# Side-chain replacements in a nanobody against 8-oxo-dGTP diphosphatase

The target is 8-oxo-dGTP diphosphatase from Solirubrobacter.

Target sequence: MSAIASTRRTLRVARALVESDGCVLLVRRAAWDSLPGQWELPGGKIDRGERVLEGLAREVEEETGLMLADARHVSAREMISPRGNLVREHVYGAGAIGTVTLSDEHDAYAWVEDPFALELTDSAAAAFSLAS

Starting nanobody, numbered sequentially like the target: QVQLVESGGGLVQAGGSLRLSCTASGRTDSIRFMAWFRQAPGKEREFLATVSWKFGSTYYMDSVKGRFTISRDKGKNTVYLQMDSLKPEDTAVYYCTALTFVGGWENYWGQGTQVTVSS

Predicted starting complex, target first:
């Protein structure tokens, strides 16, 4: 970090724990992406100027076609990215309206009772353990 | 409401072992996942391992895979962390967590138990 970075850059990320009938929604990263074939929660980076939930809803709709319902904040954590940026990751629990239609960012989806039966990214696995 | 109480921490020599326990009380039928985290002084909390409560499936971070084992006893509402081949770097306060679902997701944390590994 340079001396200018006394004004730390915070990257904001949000993920949705979408629940339906005892199952949670996971999406599989496309083969062309980093960590290909690993499963994650829908969501992503929050744009500058967006509120966190606004950005999460946008990312989920773009990725899955679903509209979040009754979203509530569950947890947040901070980490340092490999590039030295502070990353603040939020997890929201929610229901959803609609039928899943994936963008090209993901090549599969699953509603599962046991997410650990899938090969999760580390971030996704942590989300089932985070809610502070 | 779920309350969590950790135990089993203490002082141990490098290469040694400890078993941590975390007992849940209250609305324990709502528990979907339980997990262990740790926090060393001046460091961020580190996720270690989690277990699916209904199915017993587990996940481990690479930093502890092969040395730590998470397990649960549903009859005692207790999750365990067996820690083997301990290193001074494992010195931290260890916290258990429970993620519950009753019309919404909620998470609970225990008070923590200190583990100190001397060289």
């Amino acid at each position: 970090m340079s001396a200018i970075a006394s004004t730390r850059r915070t990257l904001r990320v949000a993920r949705a724990l979408v629940e339906s009938d005892g199952c949670v929604l996971l999406v599989r990263r496309a083969a062309w992406d980093s960590l290909p074939g690993q499963w994650e929660l829908p969501g992503g980076k929050i744009d500058r100027g967006e509120r966190v939930l606004e950005g999460l809803a946008r990312e989920v709709e773009e990725e899955t076609g679903l509209m979040l319902a009754d979203a509530r904040h569950v947890s947040a954590r901070e980490m340092i990215s490999p590039r030295g940026n502070l990353v603040r990751e939020h997890v929201y629990g929610a229901g959803a309206i609609g039928t899943v239609t994936l963008s090209d960012e993901h090549d599969a989806y699953a509603w599962v009772e046991d997410p650990f039966a899938l090969e999760l990214t580390d971030s996704a696995a942590a989300a089932f353990s985070l809610a502070s | 409401q779920v309350q969590l109480v950790e135990s089993g921490g203490g002082l141990v020599q490098a290469g040694g072992s400890l078993r941590l326990s975390c007992t849940a009380s209250g609305r324990t039928d709502s528990i979907r996942f339980m997990a262990w985290f740790r926090q060393a002084p001046g460091k961020e909390r580190e996720f270690l391992a989690t277990v699916s409560w209904k199915f017993g499936s587990t996940y481990y971070m690479d930093s502890v895979k092969g040395r730590f084992t998470i397990s649960r006893d549903k009859g005692k509402n207790t999750v365990y962390l067996q820690m083997d081949s301990l290193k001074p770097e494992d010195t931290a306060v260890y916290y258990c967590t429970a993620l519950t679902f009753v019309g919404g997701w909620e998470n609970y944390w225990g008070q923590g138990t200190q583990v100190t590994v001397s060289s």

Every structure and outcome here is a computer prediction, and no binding has been measured.

## CDR2 and CDR3 at the target surface

The first mutant makes two replacements in the binder, p.Ser52Tyr in CDR2 and p.Gly104Glu in CDR3. Ser52 rests against target Phe116, while Gly104 has no stable partner. The pair is computed to be unfavorable, so the starting sequence remains the working design. The model cannot place this mutant reliably. Tyrosine may be too large beside Phe116, but the new charge could also be responsible.

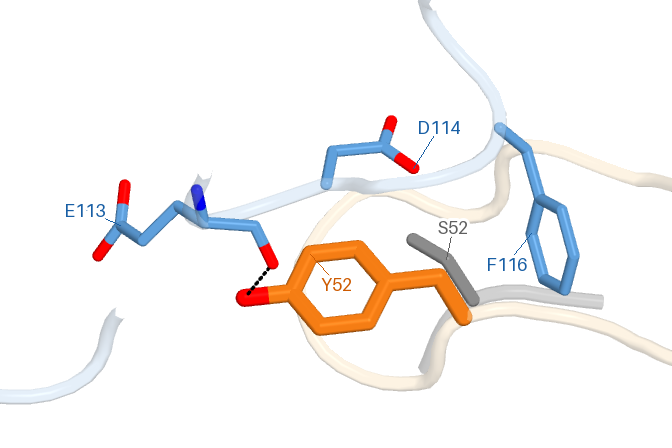
Binder p.Ser52Tyr, with the old side chain in gray, the new one in orange, and target Glu113, Asp114 and Phe116 in blue. These views use one predicted model apiece and draw its polar contacts as dashes; some don't hold up in repeat predictions, and the text doesn't count them.

Next come p.Phe55Arg and p.Ser57Tyr, both in CDR2. Phe55 lies against target Glu113 and Asp114, and Ser57 hydrogen-bonds to Asp114 while touching Phe116. The result is a large predicted loss, with no dependable binding geometry. Arginine might seem suited to these acidic neighbors, but any benefit may be outweighed by losing the ring at 55 or the compact hydrogen-bond donor at 57.

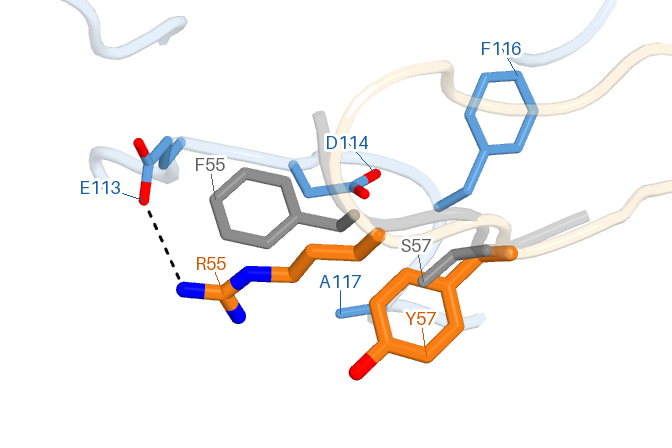
Binder p.Ser57Tyr and p.Phe55Arg near target Glu113, Asp114 and Phe116.

In CDR3, p.Gly104Tyr is paired with p.Asn107Ser. The glycine makes no lasting contact, and Asn107 touches target Leu130. This mutant is expected to be a stronger binder and becomes the working design. Tyr104 reaches target Arg72, while Ser107 meets target Ala131 and hydrogen-bonds to the backbone of Ser132. Aromatic rings sit well against arginine, and a small hydroxyl side chain may suit the target's C-terminal tail, so either replacement could contribute.

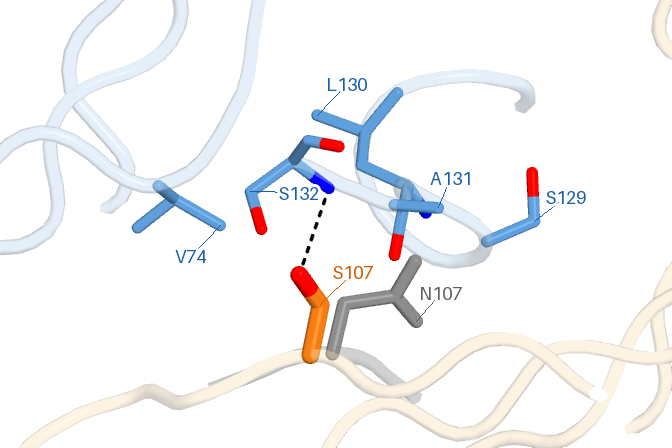
Binder p.Asn107Ser beside target Leu130, Ala131 and Ser132.

## Across the three CDRs

A broader mutant combines p.Phe33Tyr, p.Tyr59Arg, p.Tyr104Ala and p.Ser107Arg. Phe33, in CDR1, sits among target Pro115, Phe116 and Phe128. Tyr59, in CDR2, touches target Phe116 and Ala125 and hydrogen-bonds to Asp122, while binder Tyr104 and Ser107 hold the contacts just described. By the model, this mutant is less likely to bind.

Tyr33 and Ala104 keep their predecessors' partners. Arg59 forms a salt bridge with target Asp122 and bonds to the Leu120 backbone, and Arg107 bonds to the target backbone from Ala127 to Leu130. Elsewhere, however, binder Arg32 and Thr97 lose hydrogen bonds to the target backbone, and binder Phe47 leaves target Ala125. Accommodating the long arginines may disturb the rest of the interface.

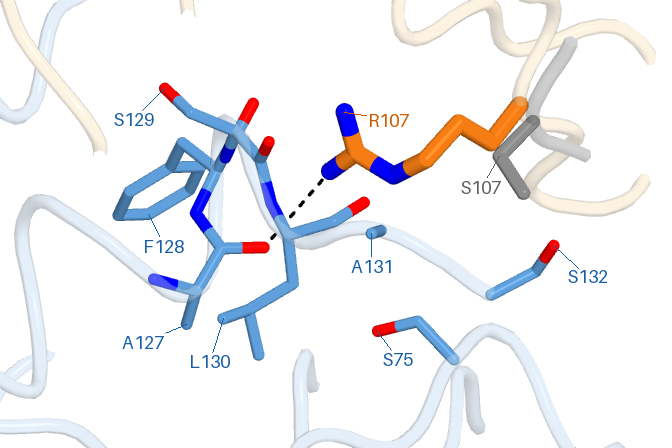
Binder p.Ser107Arg along the target stretch from Ala127 to Ser132.

The next pair is p.Arg32Gln in CDR1 and p.Trp105Lys in CDR3. Arg32 hydrogen-bonds to the backbone of target Gly22, and Trp105 covers target Leu17, Glu19, Val24 and Gly93. The change is computed to be strongly unfavorable, and no convincing complex emerges. Lysine probably substitutes poorly for a broad ring on this largely nonpolar strand surface, although the effect of Gln32 cannot be separated out.

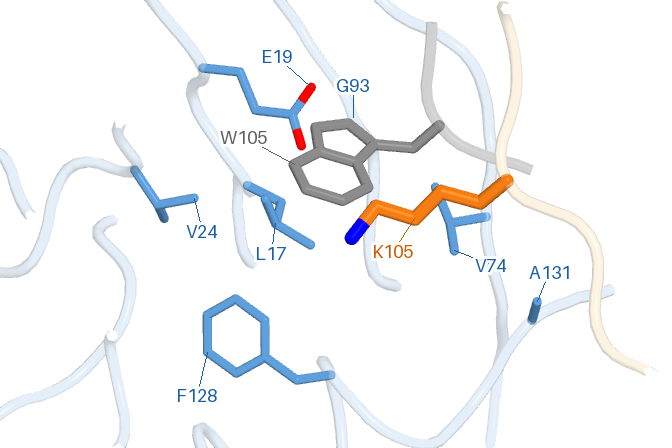
Binder p.Trp105Lys with target Leu17, Glu19, Val24 and Gly93.

Another mutant carries p.Tyr59Phe and p.Thr97Tyr. Tyr59 bonds to target Asp122, and Thr97, at the base of CDR3, bonds to the backbone of target Ser129 and touches Ala131. A much weaker binder is expected. Its placement is uncertain, but phenylalanine lacks the hydroxyl needed for Asp122, and tyrosine at 97 may crowd the target's tail.

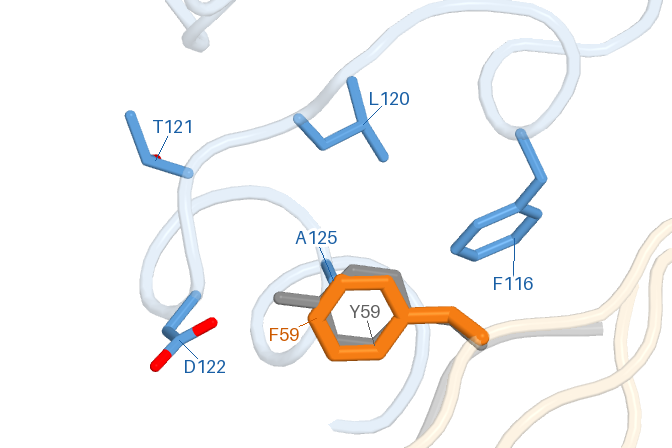
Binder p.Tyr59Phe near target Phe116, Asp122 and Ala125.

## Around target Phe116 and Phe128

Here p.Phe33Met, p.Thr50Phe, p.Ser52Met and p.Phe55His arrive together. Binder Phe33, Thr50 and Ser52 all touch target Phe116, and Phe55 lies over target Glu113 and Asp114. The model finds this mutant far less likely to bind and gives it no trustworthy position. Enlarging both 50 and 52 in CDR2 plausibly leaves too little room for the target's ring.

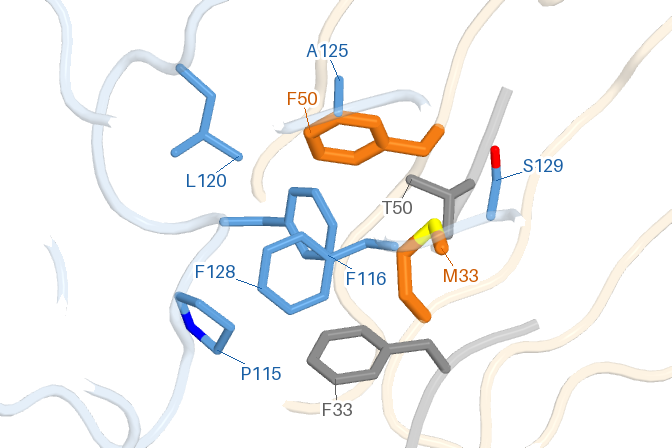
Binder p.Thr50Phe and p.Phe33Met around target Pro115, Phe116 and Phe128.

With p.Phe33Leu and p.Ser52Ala, two side chains in this area shrink. Both originals touch target Phe116, and Phe33 also reaches Pro115 and Phe128. The outcome is a predicted loss. Leu33 keeps the two target phenylalanines but misses Pro115, and Ala52 only grazes target Asp114 and Phe116. The likely cost is a looser fit with no new polar contact in return.

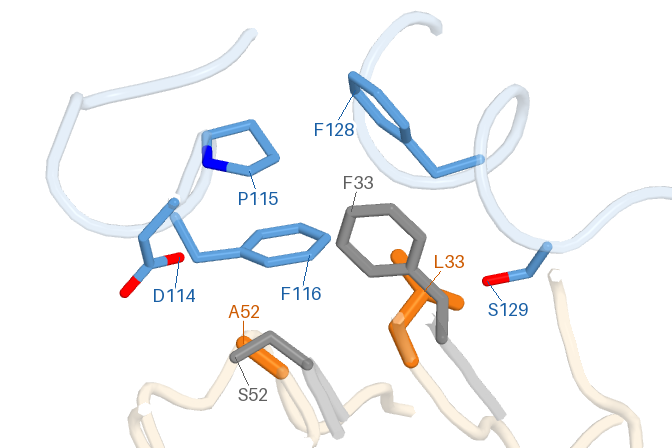
Binder p.Phe33Leu and p.Ser52Ala with target Asp114, Pro115, Phe116 and Phe128.

The following mutant joins p.Ser52Ala to three CDR3 replacements, p.Leu99Arg, p.Tyr104Leu and p.Ser107Leu. The old residues contact, respectively, target Phe116, Phe128, Arg72 and the tail at Ala131 and Ser132. This set is computed to be very unfavorable. Without a reliable complex the cause is open, though a charge beside Phe128 and the missing hydroxyl at 107 are reasonable suspects.

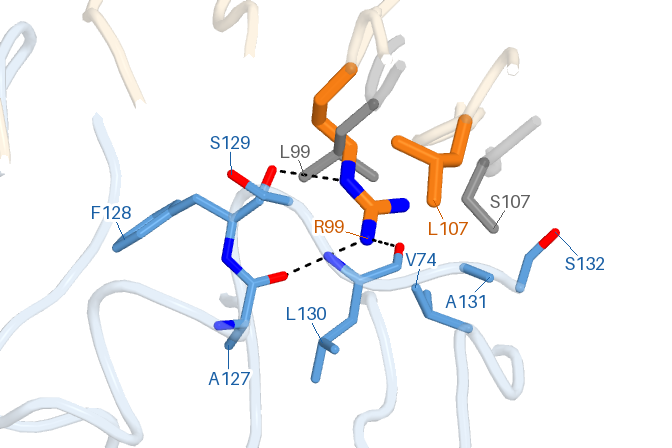
Binder p.Leu99Arg and p.Ser107Leu beside target Phe128 through Ser132.

Then come p.Thr50Leu and p.Tyr104Asp, at positions touching target Phe116 and Arg72, respectively. This mutant is expected to be a weaker binder. Leu50 extends to target Phe128 and Ser129, Asp104 forms a salt bridge with Arg72, and binder Glu44 no longer sits near the like-charged target Glu78. Those changes do not explain the result. Binder Ser52 and Tyr59 do lose close packing with target Phe116 and Asp122, however, which may reflect a shifted CDR2.

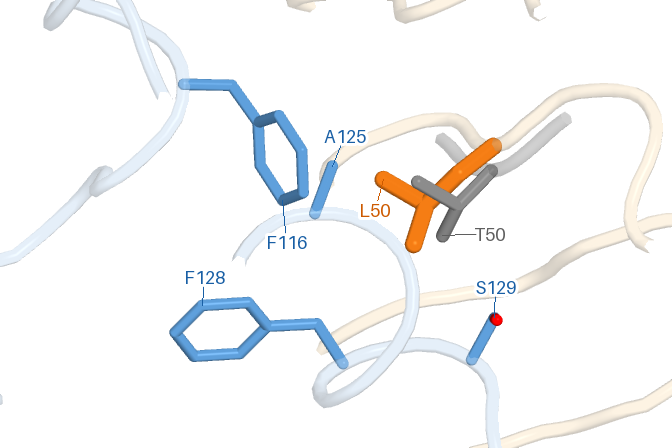
Binder p.Thr50Leu among target Phe116, Ala125, Phe128 and Ser129.

## The strand surface at target Glu19 and the Phe116 patch

The next mutant has p.Ser57Thr and p.Trp105Tyr. Ser57 bonds to target Asp114 and touches Phe116, while Trp105 spans target Leu17, Glu19, Val24 and Gly93. The pair brings a predicted gain, and both replacements enter the working design. Thr57 preserves the serine's contacts. Tyr105 rests on target Leu17 and Val74 and hydrogen-bonds to Glu19, suggesting that a ring with a polar tip suits this mixed surface. Binder Glu44 also moves clear of target Glu78, and binder Ser52 eases off target Phe116. Neither replacement can be credited alone.

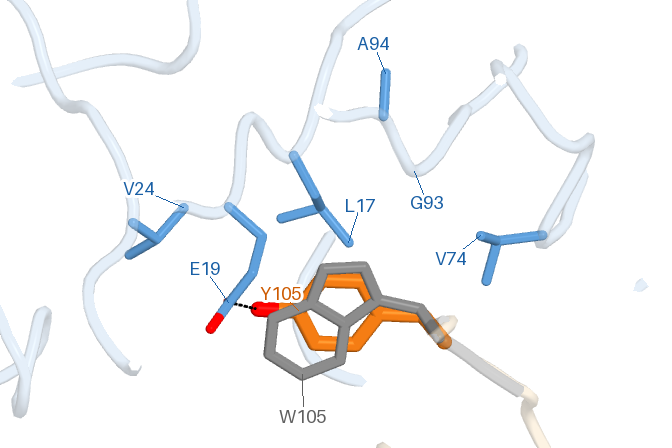
Binder p.Trp105Tyr with target Leu17, Glu19, Val24 and Val74.

On that background, p.Phe33Leu is combined with p.Phe101Tyr. Phe33 contacts target Pro115, Phe116 and Phe128, and Phe101, in CDR3, leans on target Glu19. Binding is much less likely, by the model. Tyr101 still touches Glu19 but gains no hydrogen bond, and Leu33 again misses Pro115. Binder Tyr59 loses its packing against target Asp122, and binder Thr97 its bond to the target Ser129 backbone. Leucine may fill position 33 poorly, though it has a companion replacement both times.

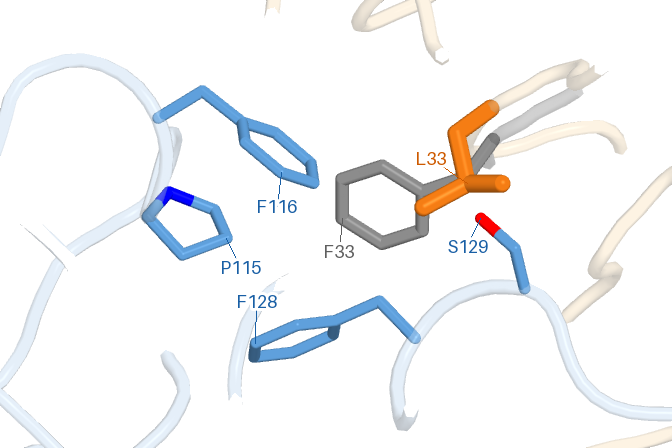
Binder p.Phe33Leu facing target Pro115, Phe116 and Phe128.

Now p.Thr50Phe accompanies p.Tyr105Lys. Thr50 touches target Phe116, and Tyr105 engages target Leu17, Val74 and Glu19. The predicted loss is large, and the model settles on no clear arrangement. Both new residues have appeared in other unfavorable mutants, consistent with limited space at 50, a need for a ring at 105, or both.

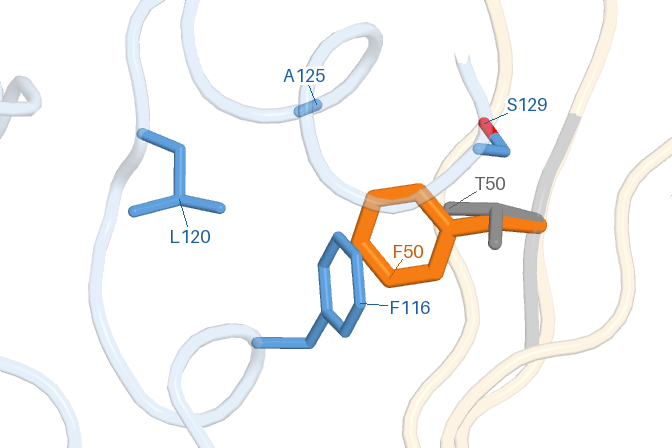
Binder p.Thr50Phe, overlaid on the working design's pose, near target Phe116, Ala125 and Ser129.

## Target Asp114, Asp122 and the C-terminal tail

This mutant combines p.Phe33Asn, p.Ser52Asn, p.Tyr59His and p.Leu99Ala. Phe33 contacts target Pro115, Phe116 and Phe128, and Ser52 now only brushes target Asp114 and Phe116. Tyr59 touches target Phe116 and Ala125 and bonds to Asp122, while Leu99 meets target Phe128. The combination is computed to be strongly favorable, and all four replacements join the working design.

Asn33 hydrogen-bonds to the backbone of target Phe128 and Asn52 to target Asp114, and both lie against Phe116. His59 keeps the bond to target Asp122 while touching Leu120 and Ala125, and Ala99 contacts target Leu130. Binder Phe37 trades target Leu130 for Ala131, binder Thr57 and Tyr105 gain packing on target Asp114 and Gly93, and binder Thr97 loses its bond to the target backbone. Compact polar residues probably satisfy groups around Phe116 without crowding it, though their individual shares are unknown.

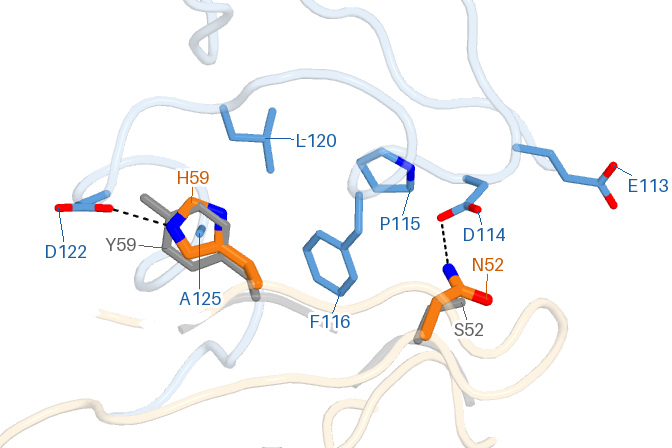
Binder p.Tyr59His and p.Ser52Asn with target Asp114, Phe116, Leu120 and Asp122.

The replacements p.Asn33Met and p.Asn52Trp alter the residues bonded to the target's Phe128 backbone and Asp114. The mutant is expected to be a far weaker binder. Met33 touches only target Phe128. Trp52 spreads across target Asp114, Pro115, Phe116 and Phe128 and bonds to the Glu113 backbone. Binder Asp62 ends up near the like-charged target Asp122, and binder Tyr105 shifts its packing from target Gly93 to Glu19. Broader coverage apparently cannot offset that repulsion and the lost asparagine bonds.

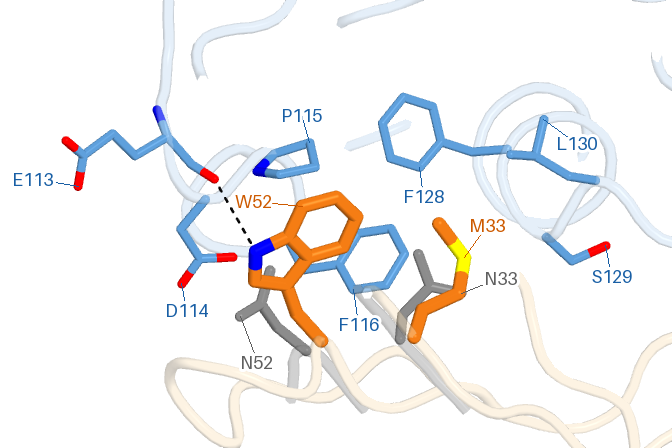
Binder p.Asn52Trp and p.Asn33Met near target Glu113, Asp114, Phe116 and Phe128.

In another pairing, p.Thr58Leu comes with p.Ser107Leu. Thr58, in CDR2, makes only glancing contact with target Phe116, while Ser107 now touches target Leu130 and bonds to its backbone. A large predicted loss follows, without a well-defined complex. Leucine's side chain cannot supply the serine's hydrogen bond, which is a plausible cause, although Leu58 might also disturb CDR2.

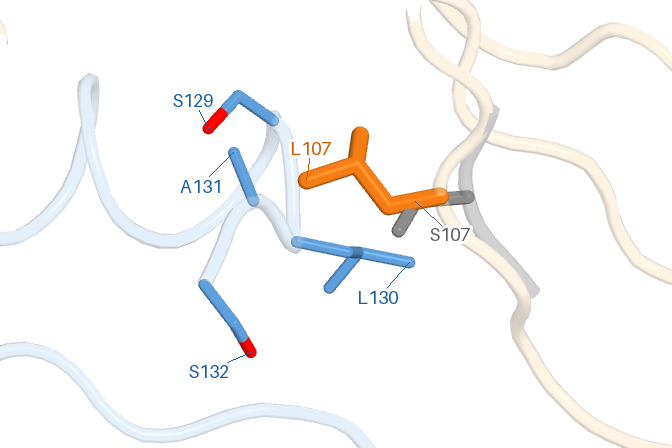
Binder p.Ser107Leu, overlaid on the working design's pose, beside target Ser129 through Ser132.

## The interface as a whole

The best design overall carries p.Phe33Asn, p.Ser52Asn, p.Ser57Thr, p.Tyr59His, p.Leu99Ala, p.Gly104Tyr, p.Trp105Tyr and p.Asn107Ser. Its interface is modelled with confidence, and it is expected to be a much stronger binder than the starting nanobody.

Final sequence: QVQLVESGGGLVQAGGSLRLSCTASGRTDSIRNMAWFRQAPGKEREFLATVNWKFGTTHYMDSVKGRFTISRDKGKNTVYLQMDSLKPEDTAVYYCTAATFVGYYESYWGQGTQVTVSS

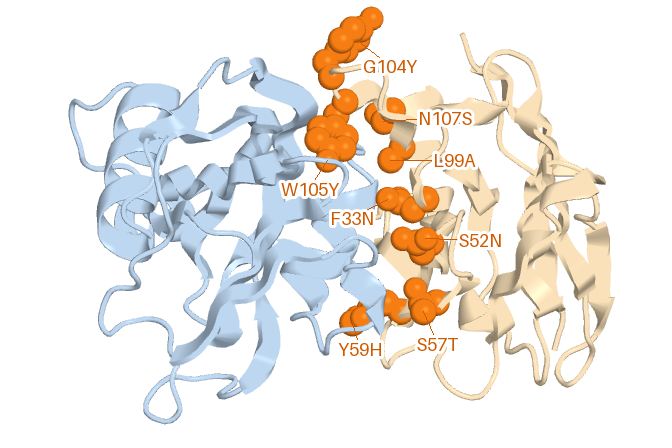
The final complex, with the target in pale blue, the binder in pale orange and side chains that differ from the start as orange spheres.

Because the replacements come in groups, the preferences at each position are inferred. Around target Phe116, the predictions favor compact polar binder residues: Thr50 against the ring, Asn33 bonded to the target's Phe128 backbone, and Asn52 and Thr57 bonded to target Asp114. Nearby, they favor a hydrogen-bonding residue such as His59 for target Asp122, and they accommodate a small Ala99. Binder Lys54 and Phe55 meet target Glu113, while framework Phe37, Phe47, Met61 and Trp109 line the target's last helix and tail.

On the target's strands, the predictions favor aromatic CDR3 residues, with Tyr104 against Arg72 and Tyr105 covering Leu17 and Val74 while bonding to Glu19. That glutamate also meets binder Phe101 and forms a salt bridge with binder Arg32. At 107, they favor a small residue that can hydrogen-bond to the backbone of the target's tail.

The predictions disfavor combinations with bulky residues at binder positions 50, 52, 57 or 97, leucine or methionine at 33, an acidic residue at 104, lysine at 105, or leucine or arginine at 107. An added salt bridge or a wider contact is not enough for a predicted gain here when neighboring residues lose their fit.